# Reshaping a nanobody against an archaeal Cdc45 homolog

The target is the cell division control protein 45 homolog from Saccharolobus solfataricus.

Target sequence: MVKRNSKEIVMEVFLGEPNNQEIREVVRNVYSKDNLCLSAYYSIEPILFSFIISKNTKNSFTLSFIPEECETQIRLDANGKWIIDNKKKYFLGQNSFCSYLPITAEDVLPIVSCIITSTILDRRSLSEWELETIREMEKFDMTIEKNLKIPAYKTLPAFLSLMFSLDPYIPGISGNRENAISLIREVNASEISKLEDLNESQLNTLLFRIISTIVKENPKFTRDDIITDRFFYLDYDILELAFSLIYSFDTIGSNEILQFVLSSSYAEALISRFRQTLSKGFSINSIENKQSYYIVETSNLTSPLLAQIILLQLQKIRRDKMIVIRDNDRLFTSRFFIPSVKKEGLIKIDDRVKNLIGI

Starting nanobody, numbered sequentially rather than by an antibody scheme: EVQLVESGGGLVKPGGSLRLSCAASGFTFSSYAMYWFRQAPGKEREFVSAIYSGGSTTYADSVKGRFTISRDNAKNSLYLQMNSLRAEDTAVYYCVTSTREGDKSTSYWGQGTLVTVSS

Every structure and every effect on binding described here comes from computation, not experiment.

## 1. Y35V/G102E/K104I

Relative to the starting nanobody, our first reference, Y35V/G102E/K104I probably binds worse in the prediction. The swaps shrink an aromatic residue in the CDR1 loop and make CDR3 more negative. Neither design docks convincingly, so contacts cannot explain the result. The reference stays.

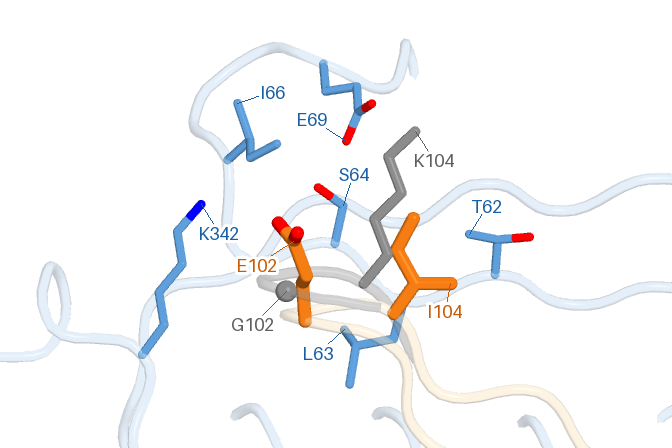
K104I and G102E (old side chains gray, new ones orange) beside target residues in blue, including T62, I66 and E69. Throughout, dashed lines are the polar contacts of just the one model drawn; the text follows the consensus of the predictions, so the two can differ.

## 2. Y52S/T106Y/S107W

Of the reference and Y52S/T106Y/S107W, the better predicted binder is probably the reference. Removing a ring from CDR2 and adding large ones to CDR3 still leaves the nanobody's placement uncertain, and the swaps are dropped.

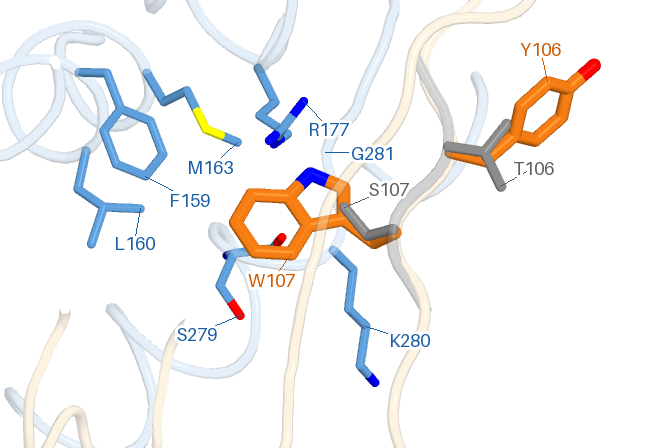
S107W and T106Y near target F159, L160 and M163, with the old binder overlaid on the new pose.

## 3. S98Y/E101Y/S105I/S107I

Versus the reference, S98Y/E101Y/S105I/S107I is predicted to bind far better. A well-defined complex appears. The binder's I105 and I107 both rest against target F51, while their backbones hydrogen-bond to those of target L63 and F61, respectively. Binder Y98 meets target L258, and Y101 finds no lasting partner.

CDR3 thus runs alongside a target strand. Isoleucine is hydrophobic and favors strand conformations, which plausibly suits this arrangement better than serine, though no swap is tested alone. This mutant becomes the reference.

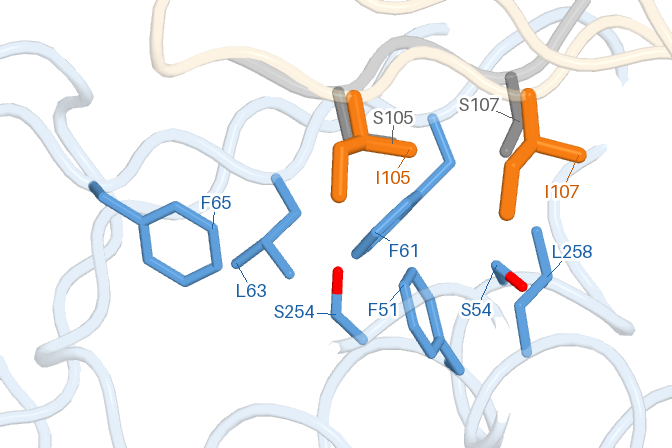
S105I and S107I with target F51, F61, L63 and their neighbors.

## 4. Y101E/I105F

Relative to the reference, Y101E/I105F is expected to bind about the same. Binder F105 keeps the backbone bond and reaches beyond target F51 to F65, S254, N255 and L258, while position 101 remains unengaged. Elsewhere, some contacts form and others lapse. The ring's broader reach brings no net gain, and the reference stands.

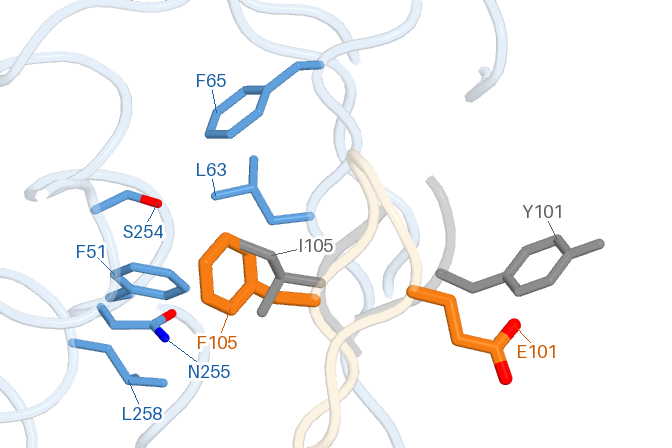
I105F and Y101E, shown with target F51, F65, N255 and L258.

## 5. D103F/T106H

Between the reference and D103F/T106H, the reference is probably the better binder, as modelled. Binder D103 forms salt bridges with target R335 and K342. Phenylalanine lies against the same residues but cannot pair with their positive charges. Binder H106 preserves threonine's hydrogen bond to target T62, while binder W109 loses its backbone bond to target N59. The missing charge is a plausible cost, and neither swap is kept.

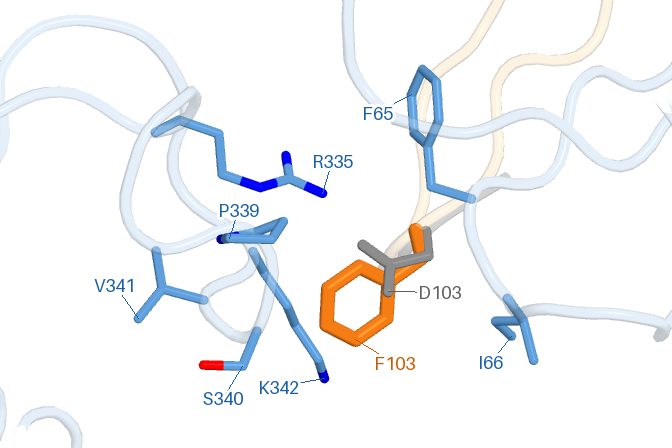
D103F among target F65, I66, R335 and K342.

## 6. S56Y/Y101E

Versus the reference, S56Y/Y101E is computed to bind about equally well. Neither position holds a consistent contact before or after, which may be why such different side chains matter so little. The reference is unchanged.

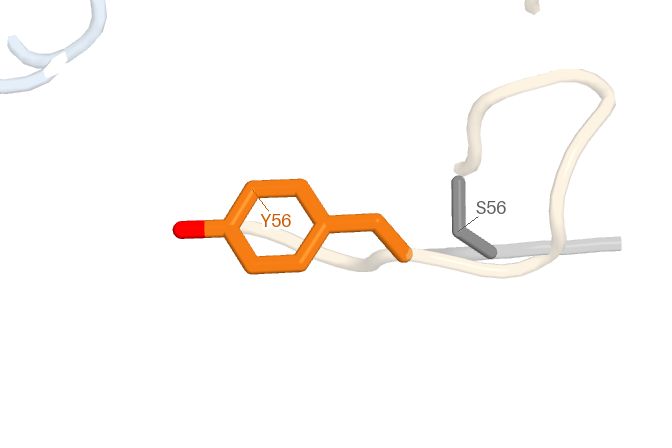
S56Y, with no target residue near enough to draw.

## 7. M34A/T58Y/Y98W/Y101E

Relative to the reference, M34A/T58Y/Y98W/Y101E is predicted to bind better. Binder Y58 reaches target Y266, where threonine had no regular partner. The larger ring of binder W98 adds target N255 to the existing L258 contact, and the backbone of binder F47 gains a hydrogen bond to target E106.

Positions 34 and 101 stay out of contact, so wider aromatic coverage of the target's helices is a reasonable explanation. All four swaps enter the reference.

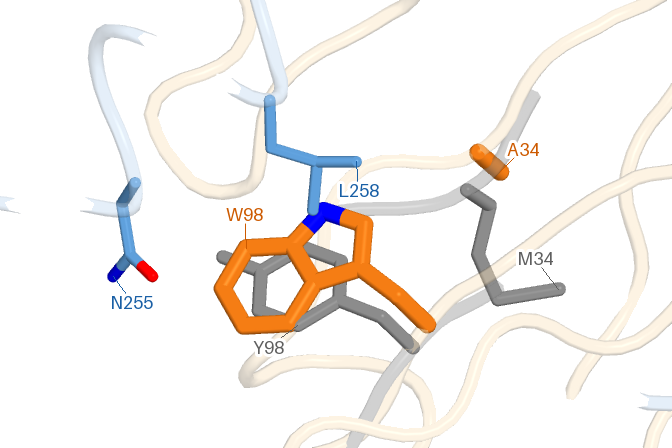
Y98W and M34A, shown with target N255 and L258.

## 8. W98Y/T106Y

Of the reference and W98Y/T106Y, the reference is by far the better predicted binder. Binder Y98 still touches target N255 and L258, but Y106 merely leans on target T62, giving up threonine's hydrogen bond. Since tyrosine at 98 served well in mutant 3, suspicion falls on the bulky ring at 106, in the middle of the paired strand. Both swaps are discarded.

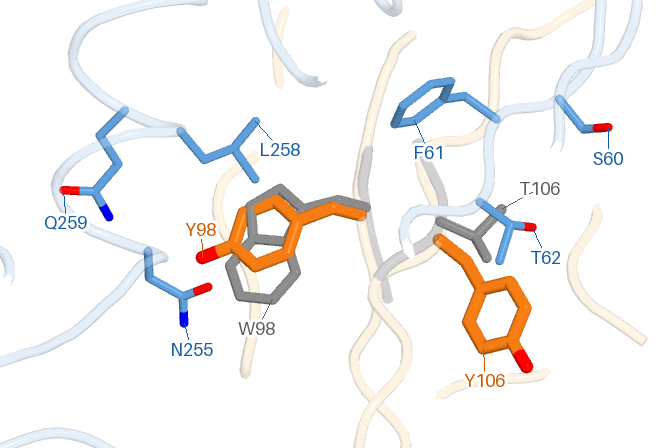
W98Y and T106Y with target S60, T62, N255 and L258.

## 9. Y35L/W98M/D103Q/I105Q

Versus the reference, Y35L/W98M/D103Q/I105Q is expected to bind far worse. Binder L35 only grazes target L262, which tyrosine covered, and M98 loses touch with target N255. Binder Q103 replaces the salt bridge to target R335 with a hydrogen bond. Polar Q105 keeps its backbone pairing but gives up the hydrophobic contact with target F51. Any of these losses could contribute, and the reference stays.

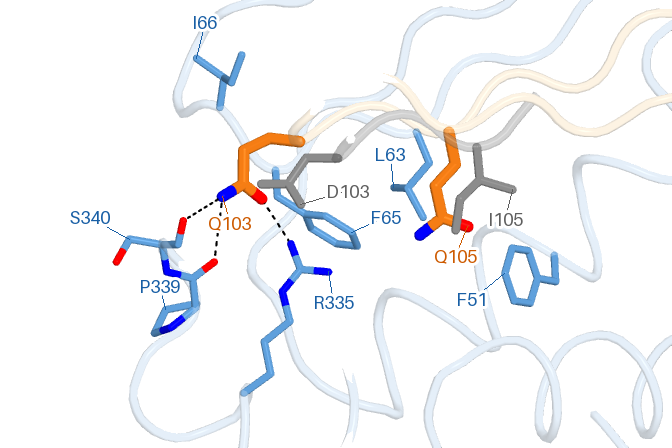
D103Q and I105Q beside target F51, L63, F65 and R335.

## 10. Y52F/W98Y/K104R/Y108V

Relative to the reference, Y52F/W98Y/K104R/Y108V binds slightly better in the prediction. Binder F52 keeps its contact with target Q259 and adds Y266, while binder Y98 now hydrogen-bonds to target N255. Binder R104 preserves lysine's salt bridge to target E69 and lies against I66 rather than T62 and S64. The smaller V108 keeps little of tyrosine's contact with target S60.

The modest gain cannot be assigned to one swap, and all four are carried forward.

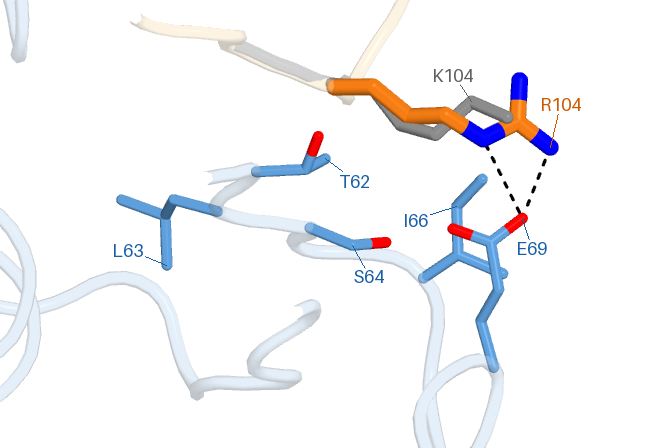
K104R with target T62, S64, I66 and E69.

## 11. Y35T/D103Q

Between the reference and Y35T/D103Q, the computed advantage lies heavily with the reference. Binder T35 scarcely reaches target L262 and lacks tyrosine's hydrogen bond to target Q259. Binder Q103 retains the backbone bond to target F65 but not the charge pairing with R335. Losing the ring, the charge or both could explain the drop, so neither swap is kept.

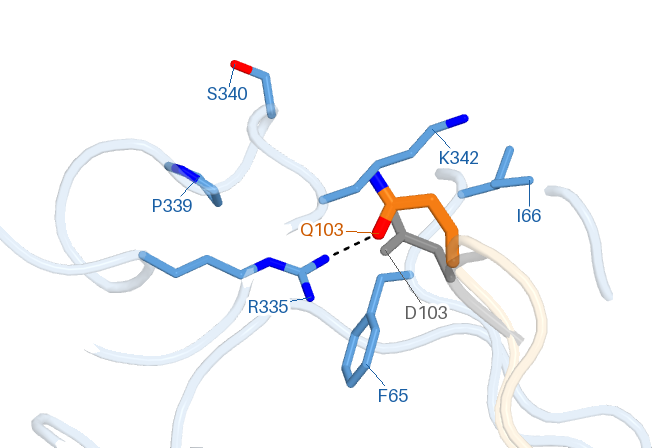
D103Q near target F65, I66, R335 and K342.

## 12. S53R/V108Y

Versus the reference, S53R/V108Y is predicted to bind about equally well. Binder R53, like the serine it replaces, has no stable contact. Y108 restores the contact with target S60, apparently to little benefit. The reference holds.

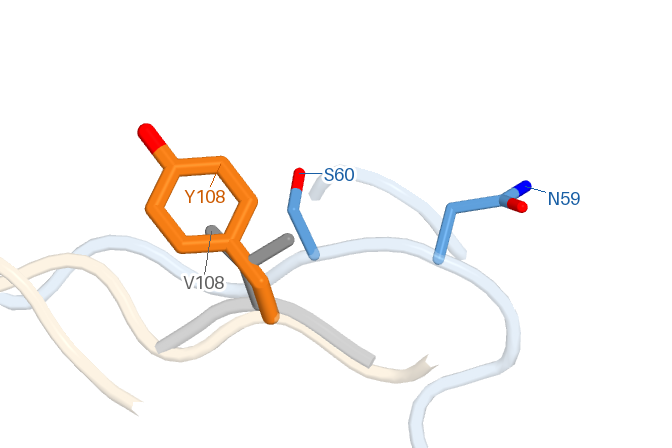
V108Y beside target N59 and S60.

## 13. Y35F/E101T/V108Y

Relative to the reference, Y35F/E101T/V108Y has about the same modelled binding. Without a hydroxyl, binder F35 loses the hydrogen bond to target Q259, but it still covers L262 and also meets L258. This suggests that the ring matters more than the hydroxyl. Binder T101 stays unengaged, and Y108 again touches target S60. The swaps are not adopted.

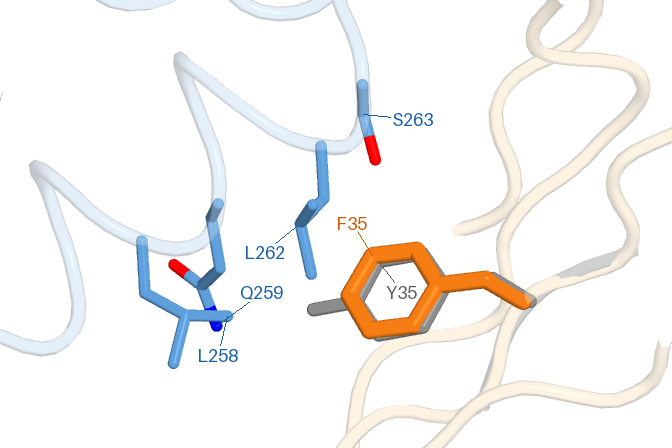
Y35F with target L258, Q259, L262 and S263.

## 14. Y35S/D103L

Of the reference and Y35S/D103L, the reference is expected to bind far better. Binder S35 only brushes target L262. Binder L103 keeps aspartate's backbone bond and close neighbors but has no charge to offer target R335. As in mutants 9 and 11, ring and charge disappear together, so their costs cannot be separated. The reference stays.

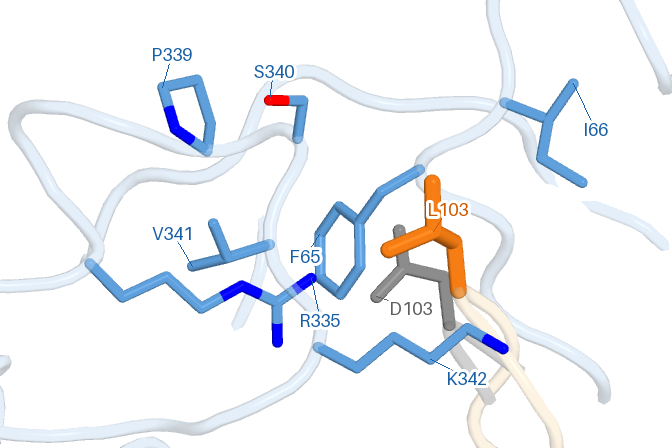
D103L among target F65, I66, R335 and K342.

## What this target wants

The best design is mutant 10, which includes the swaps retained from mutants 3 and 7 and is predicted to bind far better than the start. Its net changes are M34A/Y52F/T58Y/S98Y/K104R/S105I/S107I/Y108V.

Final sequence: EVQLVESGGGLVKPGGSLRLSCAASGFTFSSYAAYWFRQAPGKEREFVSAIFSGGSTYYADSVKGRFTISRDNAKNSLYLQMNSLRAEDTAVYYCVTYTREGDRITIVWGQGTLVTVSS

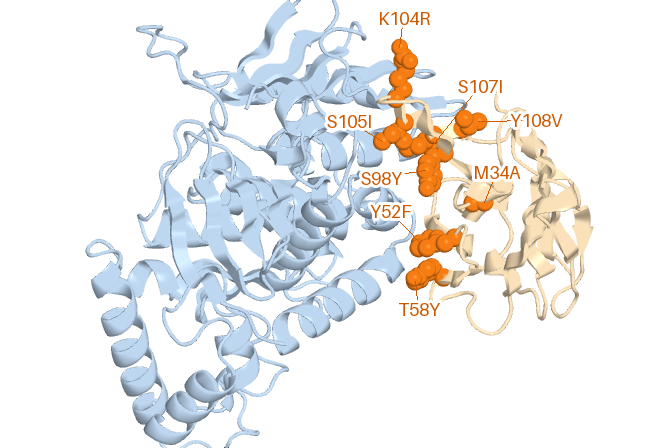
The final complex, with the target pale blue, the binder pale orange and side chains that differ from the start as orange spheres.

The predictions favor a CDR3 that pairs, backbone to backbone, with the target stretch from N59 to F65, using binder positions 103, 105, 107 and the adjoining W109. Hydrophobic side chains at 105 and 107 cover target F51: isoleucine suits both, and phenylalanine is tolerated at 105. Between them, a small, polar threonine at 106 bonds to target T62. Complementary charges sit alongside, with binder D103, R104 and R100 meeting target R335, E69 and E344, respectively.

Against the largely helical target surface from N255 to Y266, the predictions favor aromatic residues at binder positions 35, 52, 58 and 98, supported by framework F37 and F47.

The swaps tried at binder positions 53, 56, 101 and 108 seem to matter little. Those to avoid, though each is seen only alongside other swaps, are removing the ring at 35, neutralizing 103, making 105 polar and placing a bulky ring at 106.